Q: The target is Toxin, a protein from Alphaproteobacteria, and the binder is a nanobody. Residues are numbered sequentially along each chain. Every structure and every verdict on binding here is computed from a model, not measured.
Target sequence: MKTAVLSPLAQSDLDDIWSHSVSEWGVRRTSNYVVAIRDAIAQLADTPLIAKDCGDIKPGHRKYGVGSHVVFFKVTPDGIDIVRILHQRMDAGRHLV
Starting nanobody sequence: QVQLQESGGGLVQAGGSLRLSCAASERLFGVEVMGWFRQGPGKEREFAAAISWSSGSTYYADSVKGRFTISRDNDKNTVYLQMNSLKPDDTAVYYCAAALFDDRRYLSIEEFYAYWGQGTQVTVSS

Predicted starting complex, target first:
């Protein structure tokens, strides 16, 4: 059974998305948006190859767009590790560690 | 697939007690809050109680304060709802829910919770 594990930085990214978006859009719209990210992550855990290889940015990483954000992750034996969830306009090279 | 599974519901006389359990799948990620909602006959689903997974801080709806106690066992990925001094008005389907954020402002809002159980029936007879 495949699982997704959020890194501390990815959890912080989600917290930031929640805090900023809930102040702008309210709880209903923000919850719908976060659910879309969660659903994408669940899909990636089952079928990670739908995501693009971004090893040119950081070896072993894949990326997948959802809304205005990009999920960066690695495939593991048990599923996927979510490394970051960055706004699509952010420089991934500077923010992936 | 079931990510939250409630148990412990049943029929109980008024004044009695029940303890509900909700087991979370190890496949869940990022859960910060676990909570209980309930839906009585002909009513909207309403918040009952919540607990912060990391801090253990608890929150209750006014209608259950002093009678219900929420607790957690992090080793078993399980949250409990101890319900004492039950009244016929407590008759409802009780749903376990899990949220990805610990934001006190939204604990009573259904849309805040990302994961939901299928519910367990509690019936309190007079």
């Amino acid at each position: 059974m495949k699982t997704a594990v959020l890194s501390p930085l990815a959890q912080s990214d989600l917290d930031d998305i929640w805090s900023h978006s809930v102040s702008e859009w309210g709880v209903r719209r923000t919850s719908n948006y976060v659910v879309a990210i969660r659903d994408a992550i669940a899909q990636l855990a089952d079928t990670p190859l739908i995501a693009k290889d971004c090893g040119d940015i950081k070896p072993g990483h894949r990326k997948y767009g959802v809304g205005s954000h990009v999920v960066f992750f690695k495939v593991t034996p048990d599923g996927i590790d979510i490394v970051r969830i960055l706004h699509q306009r952010m420089d991934a090279g500077r923010h992936l560690v | 697939q079931v990510q939250l599974q409630e148990s412990g519901g049943g029929l109980v006389q008024a004044g009695g007690s029940l303890r509900l359990s909700c087991a979370a799948s190890e496949r869940l990620f990022g859960v910060e809050v676990m909570g209980w909602f309930r839906q009585g006959p002909g009513k909207e689903r309403e918040f009952a109680a919540a607990i912060s997974w990391s801090s253990g801080s608890t929150y209750y709806a006014d209608s259950v304060k002093g009678r219900f106690t929420i607790s957690r066992d992090n080793d078993k990925n399980t949250v409990y709802l101890q319900m004492n001094s039950l009244k016929p008005d407590d008759t409802a389907v009780y749903y376990c829910a899990a949220a990805l954020f610990d934001d006190r402002r939204y604990l009573s809002i259904e849309e805040f919770y990302a994961y939901w159980g299928q519910g367990t029936q509690v019936t309190v007879s007079s």
The first mutant changes two binder residues: Leu28Ala in CDR1 and Phe101Met in CDR3. Would Leu28Ala with Phe101Met be considered an affinity-maturing change?

A: No, the pair is predicted to erode affinity, and by a large margin, so the start remains the best design so far. In the start, the binder's Phe101 lies against the target's Leu14, Asp15, Trp18 and Val34, all on helices, while Leu28 has no steady contact with the target. The model finds no dependable placement for the mutant, so there are no new contacts to compare. Two hydrophobic side chains change at once, and the result can't be pinned on either.

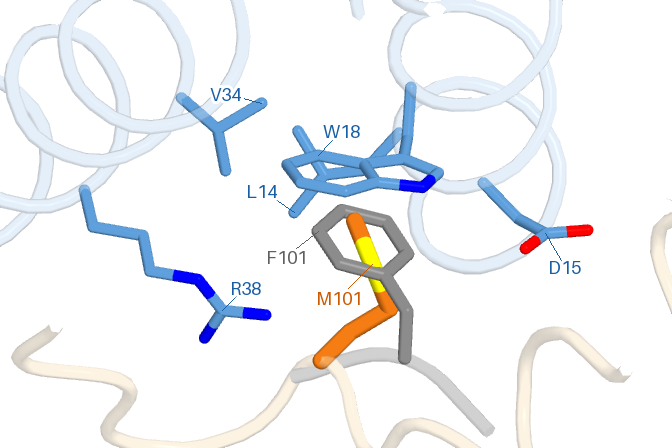
Phe101Met in the binder, with the old side chain gray, the new one orange, and target residues Leu14, Asp15, Trp18, Val34 and Arg38 blue. In every panel, a dashed line is a polar contact in that particular model; the text goes by what most predictions agree on, which may be fewer bonds.

Q: Phe101Met returns in the next mutant, this time with Ile109Thr, also in CDR3, and with Leu28 left alone. Is this mutant expected to keep, gain or lose binding?

A: It is expected to gain binding, and both edits are carried forward. Met101 covers the same four target residues that Phe101 did: Leu14, Asp15, Trp18 and Val34. Thr109, like Ile109 before it, only grazes the target's Val27. Nearby, the binder's Leu100 now rests on Val34. A likely reason is that methionine, being long and hydrophobic, can fill the place of phenylalanine here, though the share owed to Thr109 is unknown.

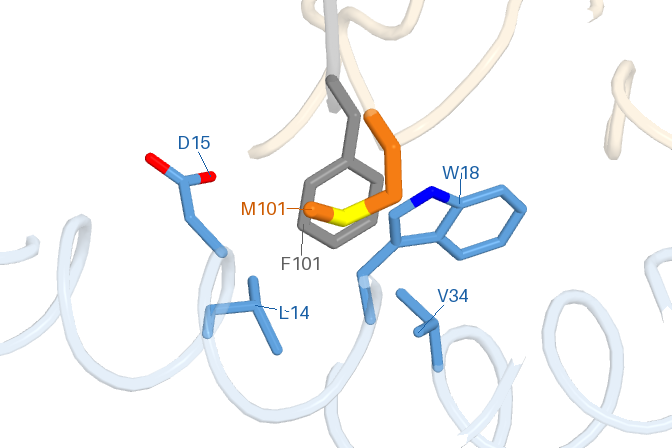
Phe101Met in the binder, beside target residues Leu14, Asp15, Trp18 and Val34.

Q: Next come Glu111Asp and Tyr115Trp, both in CDR3. Do they weaken or strengthen the binder's grip on the target?

A: They are predicted to strengthen it, and this mutant becomes the best design so far. Asp111 stays against the target's Arg28, as Glu111 did, so the negative charge facing that arginine is kept. Tyr115 made only light contact with Val35 and Asp39, whereas Trp115 sits firmly on Val35 and Arg38. The larger aromatic surface probably helps, but the two edits were not tested apart.

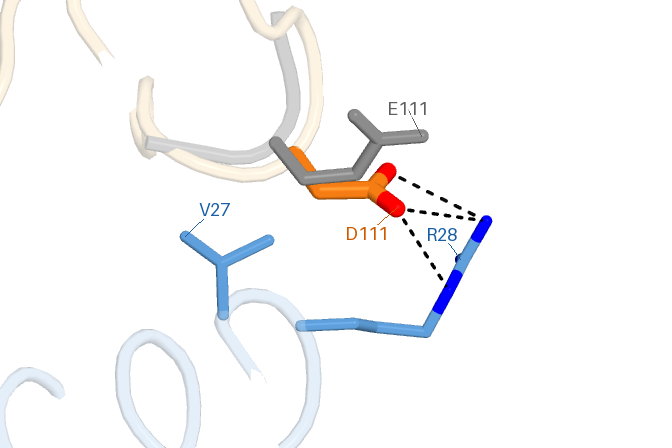
Glu111Asp in the binder, beside target residues Val27 and Arg28.

Q: Three edits follow: Glu32Phe in CDR1, and Tyr106Lys and Ala114Asn in CDR3. Would they hurt how this binder sticks to the target?

A: Yes, they are predicted to hurt it badly, and none is kept. In the best design so far, Tyr106 nestles among the target's Trp18, Val22 and Val27. Glu32 merely grazes Gln11, and Ala114 lightly touches Ser31 and Val35. The mutant gets no reliable modelled position. Lysine puts a charge where an aromatic ring met a largely hydrophobic patch, which may be part of the trouble, but all three edits remain suspects.

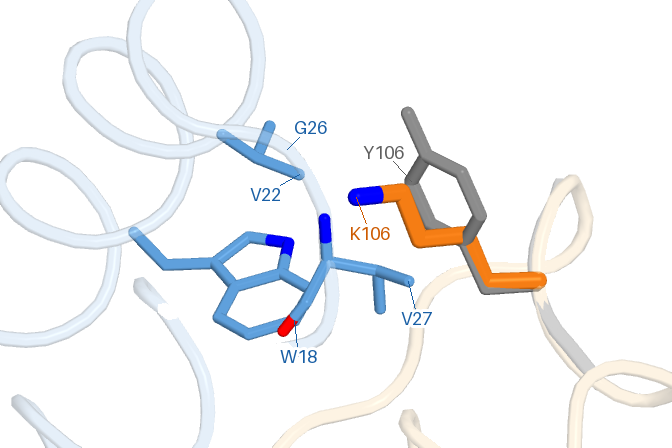
Tyr106Lys, with the mutant laid onto the earlier design's pose, beside target residues Trp18, Val22, Gly26 and Val27.

Q: The next mutant pairs Phe29Glu in CDR1 with Asp103Phe in CDR3. Would that be considered an affinity-maturing change?

A: No, affinity is predicted to fall steeply, and the best design so far stands. Phe29 lies on the target's Ala4, Arg38, Ile41 and Ala42, while Asp103 both hydrogen-bonds to Trp18 and packs against it. With both replaced, the model offers no trustworthy pose. The swap puts a charge in a mostly hydrophobic site and removes a polar partner from Trp18; either could plausibly cost binding, and this mutant can't separate them.

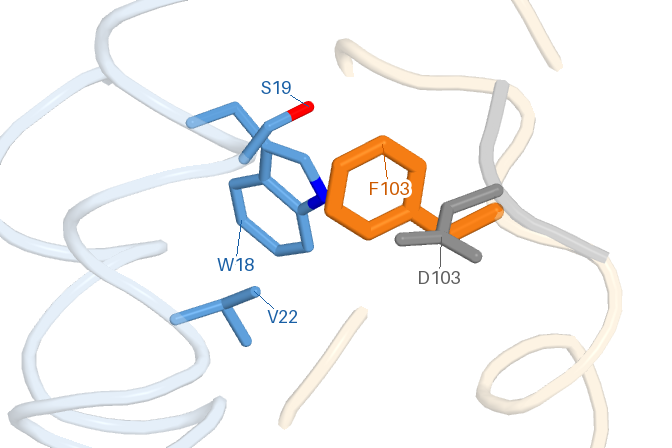
Asp103Phe, with the mutant laid onto the earlier design's pose, beside target residues Trp18, Ser19 and Val22.

Q: Now Phe29Trp in CDR1, with Leu100Glu and Asp103Glu in CDR3. Is binding expected to be kept, gained or lost?

A: It is expected to be lost, again by a wide margin, and nothing carries over. Phe29 and Asp103 have the contacts just described, and Leu100 packs on the target's Val34, Val35 and Arg38. The mutant has no pose firm enough to read. Glutamate at 100 could in principle pair with Arg38, but it also sets a charge beside two valines. That may count against it, though three edits share the result.

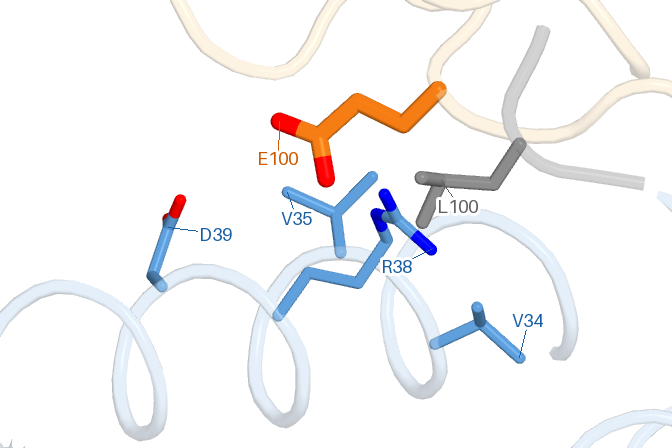
Leu100Glu in the binder, beside target residues Val34, Val35, Arg38 and Asp39.

Q: Phe29Met in CDR1 comes next, together with Arg105Ile in CDR3. Does this mutant weaken or strengthen the grip?

A: The prediction is that it weakens the grip, though less drastically than the mutant before it, and both edits are dropped. Met29 still covers Ala4, Arg38 and Ile41 but gives up Ala42. Arg105 had only a slight touch on Val22, and Ile105 has no steady contact. Losing the aromatic ring at 29 is a reasonable suspect, since so little contact was at stake at 105.

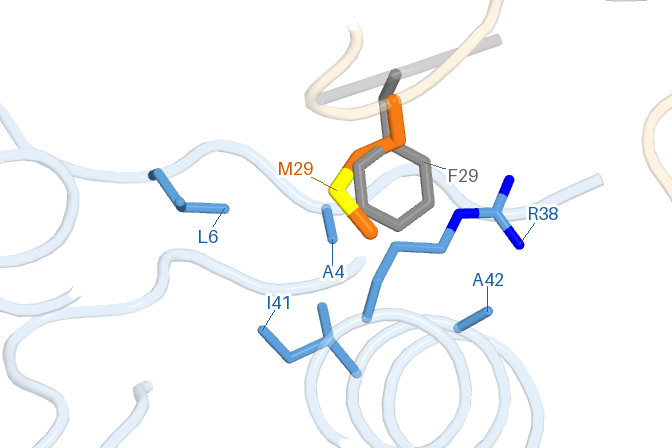
Phe29Met in the binder, beside target residues Ala4, Leu6, Arg38, Ile41 and Ala42.

Q: Two CDR3 edits are next: Phe112Pro and Trp115Tyr, the second restoring the starting residue. Would they hurt how the binder sticks?

A: Yes, severe harm is predicted, and Phe112 and Trp115 stay. Phe112 packs on the target's Trp18 and Val27. Pro112 keeps only Val27, though its backbone gains a hydrogen bond to Ser31. Tyr115 falls back to light touches on Val35, Arg38 and Asp39, and the binder's Tyr106 loses its contact with Trp18. The shared theme is less aromatic packing, which probably outweighs the one new hydrogen bond.

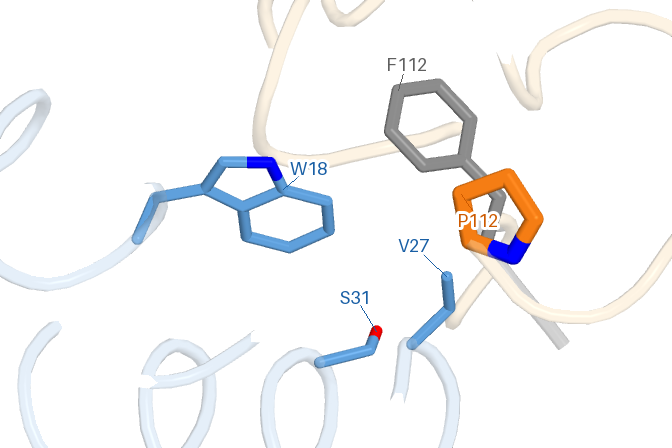
Phe112Pro in the binder, beside target residues Trp18, Val27 and Ser31.

Q: Thr109Ile, which brings back the starting residue, and Asp111Ile are combined next, both in CDR3. Would this count as affinity-maturing?

A: No, it is predicted to erode affinity heavily, and the best design so far is unchanged. Thr109 only grazes Val27, whereas Asp111 sets its negative charge against the target's Arg28. The mutant can't be placed with confidence. Isoleucine has no charge to offer an arginine, so the edit at 111 is the likelier cause, though that is an inference.

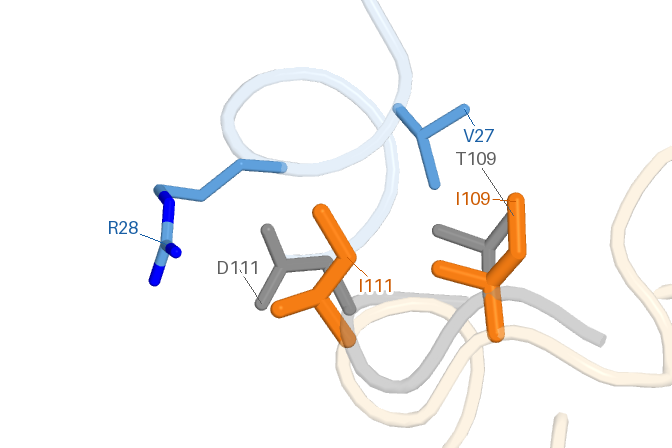
Asp111Ile and Thr109Ile in the binder, beside target residues Val27 and Arg28.

Q: Arg105Lys and Ala114Val, again in CDR3, make up the next mutant. Is it expected to keep, gain or lose binding?

A: It is expected to keep binding at about the same level, and with no gain neither edit is adopted. Lys105 loses the slight touch on Val22 but keeps the positive charge. Val114 settles on the target's Ser31 and Val35, where Ala114 only brushed them. Meanwhile the neighbouring Trp115 stops packing on Val35. One contact seems to be traded for another, which would fit a level result.

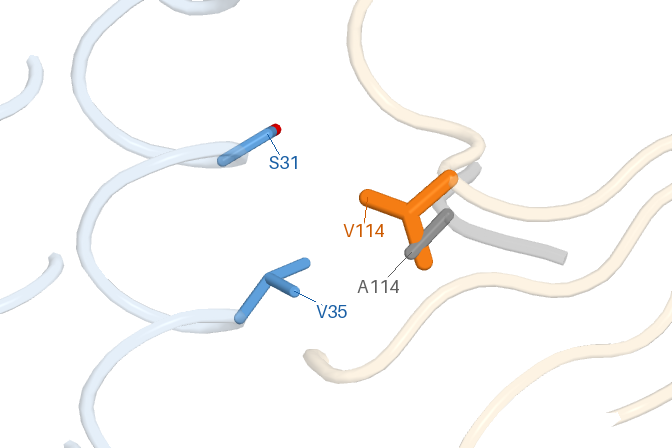
Ala114Val in the binder, beside target residues Ser31 and Val35.

Q: Next are Phe29Ile in CDR1 and Ala114Gly in CDR3. Do they weaken or strengthen the grip on the target?

A: They are predicted to weaken it, and both are set aside. Ile29 keeps its packing on Ala4 but loses it on Arg38, Ile41 and Ala42, with only a backbone hydrogen bond to Arg38 in return. Gly114 touches Ser31 and Val35 as lightly as Ala114 did, and the backbone of the binder's Phe112 gains a hydrogen bond to Ser31. The smaller, non-aromatic side chain at 29 probably covers too little.

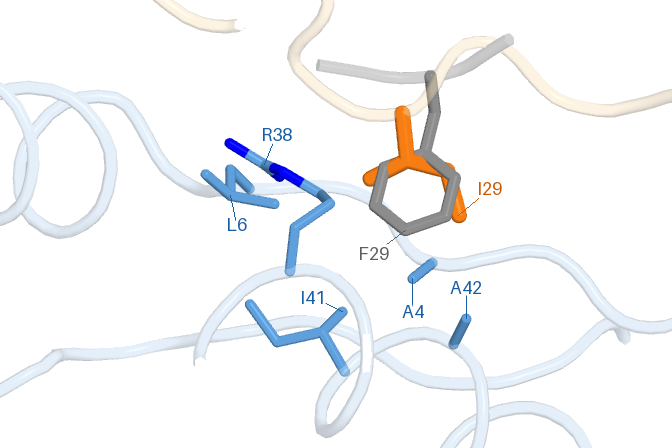
Phe29Ile in the binder, beside target residues Ala4, Leu6, Arg38, Ile41 and Ala42.

Q: Glu32Asn in CDR1 is now joined with Met101Pro in CDR3. Would this mutant hurt how the binder sticks to the target?

A: No, little or no real effect is predicted, so the best design so far stays as it is. Asn32 grazes Gln11 just as Glu32 did. Pro101 keeps the target's Trp18 but drops Leu14, Asp15 and Val34. Losing that much contact would usually suggest weaker binding, and the contacts don't explain why the prediction holds level.

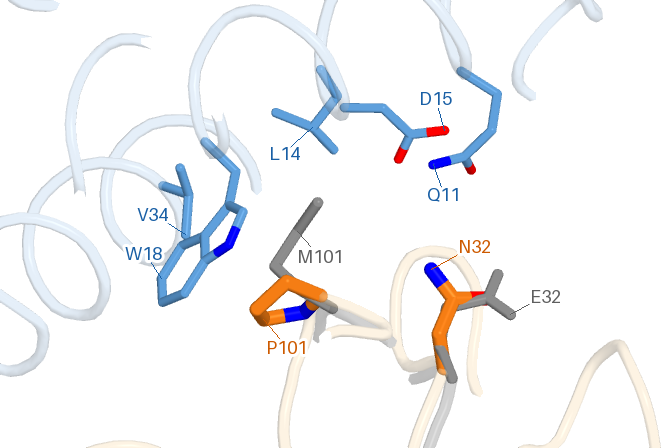
Met101Pro and Glu32Asn in the binder, beside target residues Gln11, Leu14, Asp15, Trp18 and Val34.

Q: Tyrosine goes in at two places next: Phe29Tyr in CDR1 and Asp103Tyr in CDR3. Would that be an affinity-maturing change?

A: No, affinity is predicted to drop, and Phe29 and Asp103 remain. Tyr29's side chain hydrogen-bonds to the backbone of the target's Ala4, and its own backbone bonds to Arg38, but it packs only on Ala42. Tyr103 exchanges the hydrogen bond to Trp18 for one to Asp15, while still packing on Trp18. Elsewhere in the binder, Met101 loses Trp18 and Tyr106 loses Val22. New polar contacts seem not to repay the lost packing.

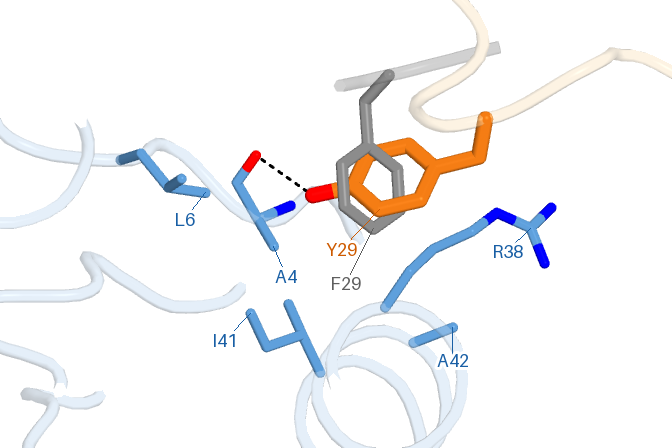
Phe29Tyr in the binder, beside target residues Ala4, Leu6, Arg38, Ile41 and Ala42.

Q: Three edits come together now: Arg27Met and Glu32Gly in CDR1, and Ala114Ser in CDR3. Is binding expected to be kept, gained or lost?

A: It is expected to be gained, and all three edits enter the best design so far. The contacts don't show why. Arg27 packed on the target's Met1 and made a backbone hydrogen bond to Arg38, while Met27 only brushes Arg38. Gly32 gives up the faint touch on Gln11, and Ser114 touches Ser31 and Val35 as lightly as Ala114 did. On paper the mutant loses contacts, so the gain can't be assigned to any one edit.

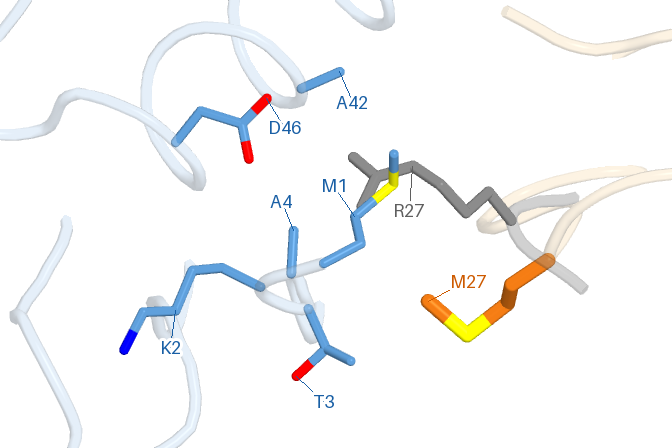
Arg27Met in the binder, beside target residues Met1, Lys2, Thr3, Ala4, Ala42 and Asp46.

Q: On that new background, Phe29Tyr is tried again, with Leu100Ile and Ser114Gly in CDR3. Does this weaken or strengthen the grip?

A: It is predicted to weaken the grip greatly, and none of the three is kept. Phe29 now packs on Leu6, Arg38 and Ile41; Tyr29 moves to Ala4 and Ala42 instead. Ile100 holds the same partners as Leu100, Val34 and Arg38. Gly114 has no steady contact, and the backbone of the binder's Asp111 loses its hydrogen bond to Ser31. The more polar ring at 29 may suit this site less well, but the other edits can't be cleared.

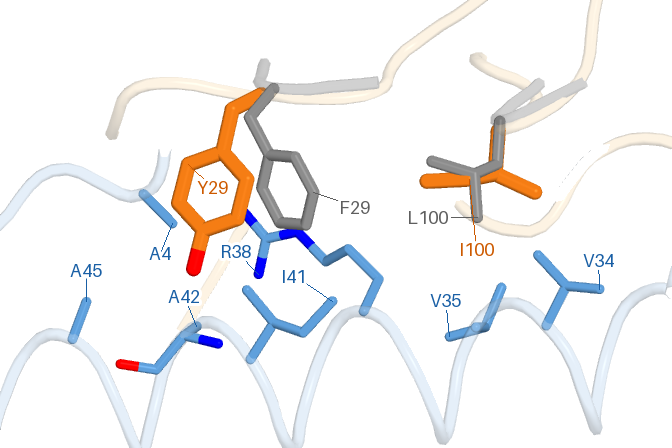
Phe29Tyr and Leu100Ile in the binder, beside target residues Ala4, Val34, Val35, Arg38, Ile41, Ala42 and Ala45.

Q: Leu100Asn, Tyr106Trp and Ser114Ala follow, all in CDR3. Would they hurt how the binder sticks?

A: Yes, a large loss is predicted, and the best design so far holds. Asn100 still packs on Val34, but its contact with Arg38 becomes a backbone hydrogen bond. Trp106 keeps Val22 and Val27 and loses the target's Trp18. Ala114 touches what Ser114 did. Around them, Asp111 loses its backbone hydrogen bond to Ser31, and Trp115 no longer packs on Val35. A polar residue at 100 plausibly hurts, as may the lost contact with Trp18.

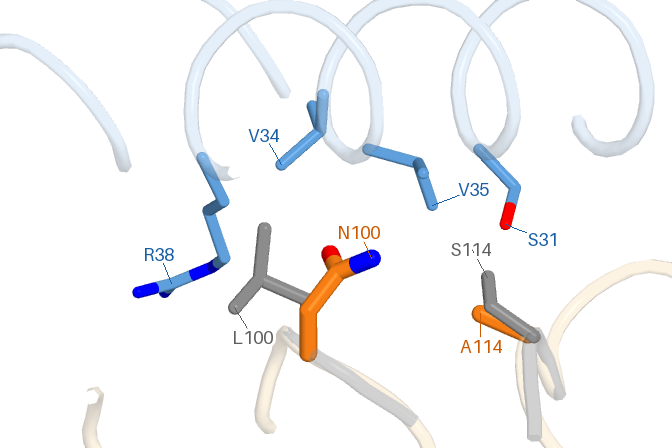
Leu100Asn and Ser114Ala in the binder, beside target residues Ser31, Val34, Val35 and Arg38.

Q: The next mutant combines Leu100Ile, Asp103Val and Arg105Trp in CDR3. Would it be considered affinity-maturing?

A: No, it is predicted to erode affinity strongly, and all three edits are rejected. Ile100 again matches Leu100's contacts with Val34 and Arg38. Val103 still packs on the target's Trp18 but can't hydrogen-bond to it through its side chain, as Asp103 does. Trp105 loses the light touch on Val22, while Asp111 gains packing on Val27. The missing hydrogen bond is the clearest loss among the contacts, though not a proven cause.

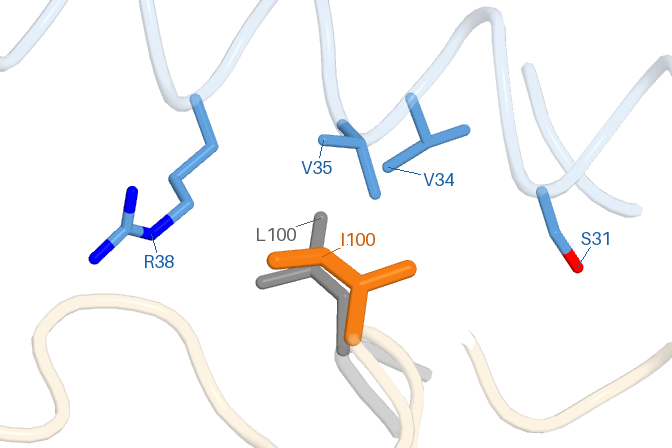
Leu100Ile in the binder, beside target residues Ser31, Val34, Val35 and Arg38.

Q: Which design ends up as the overall best?

A: It is the mutant that brought in Arg27Met, Glu32Gly and Ala114Ser, on top of Phe101Met, Ile109Thr, Glu111Asp and Tyr115Trp. It is predicted to bind far better than the start, and its modelled interface is a confident one. Whether it binds in reality is unknown.
Final nanobody sequence: QVQLQESGGGLVQAGGSLRLSCAASEMLFGVGVMGWFRQGPGKEREFAAAISWSSGSTYYADSVKGRFTISRDNDKNTVYLQMNSLKPDDTAVYYCAAALMDDRRYLSTEDFYSWWGQGTQVTVSS

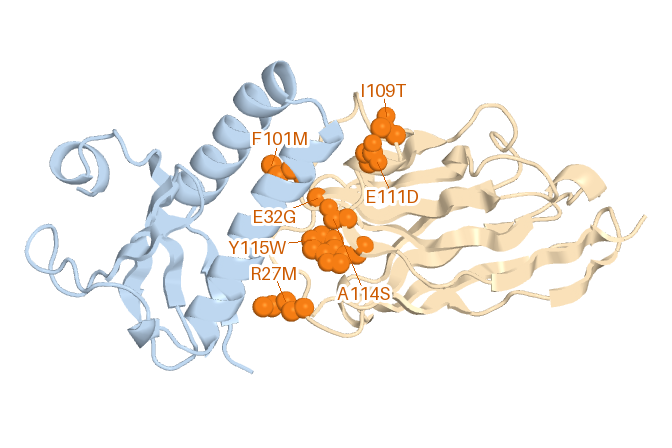
The whole final complex, with the target pale blue, the binder pale orange, and the side chains that differ from the start shown as orange spheres.

Q: What, then, does this target want from a binder?

A: The predictions favor hydrophobic and aromatic cover over the target's helices, with acids at two set points. At 29, phenylalanine is the one to keep: Glu, Trp, Met, Ile and Tyr all came out worse, though always alongside other edits. At 100, leucine is favored. Glu and Asn sat in losing mutants, and so did Ile despite unchanged contacts, so its fault is unclear.

Trp18 is the target's central contact. Tyr106 and Phe112 pack on it, and the mutants that replaced them lost. Asp103 adds a hydrogen bond, and Phe, Glu, Tyr and Val there all appeared in losing mutants. Position 101 is more forgiving: methionine was part of a gain, and proline held level.

At 111, an acid should face Arg28. Aspartate came in with a gain, while isoleucine came with a heavy loss. At 115, tryptophan is favored for its packing on Val35 and Arg38; it arrived with a gain, and going back to tyrosine coincided with a loss.

The edges are less certain. Met27, Gly32 and Ser114 improved the prediction only as a group, for reasons the contacts don't reveal. Position 105 barely meets the target, and lysine there was neutral. What to avoid is charge at 29 or 100, loss of the acid at 103 or 111, and trading aromatic packing for a stray hydrogen bond.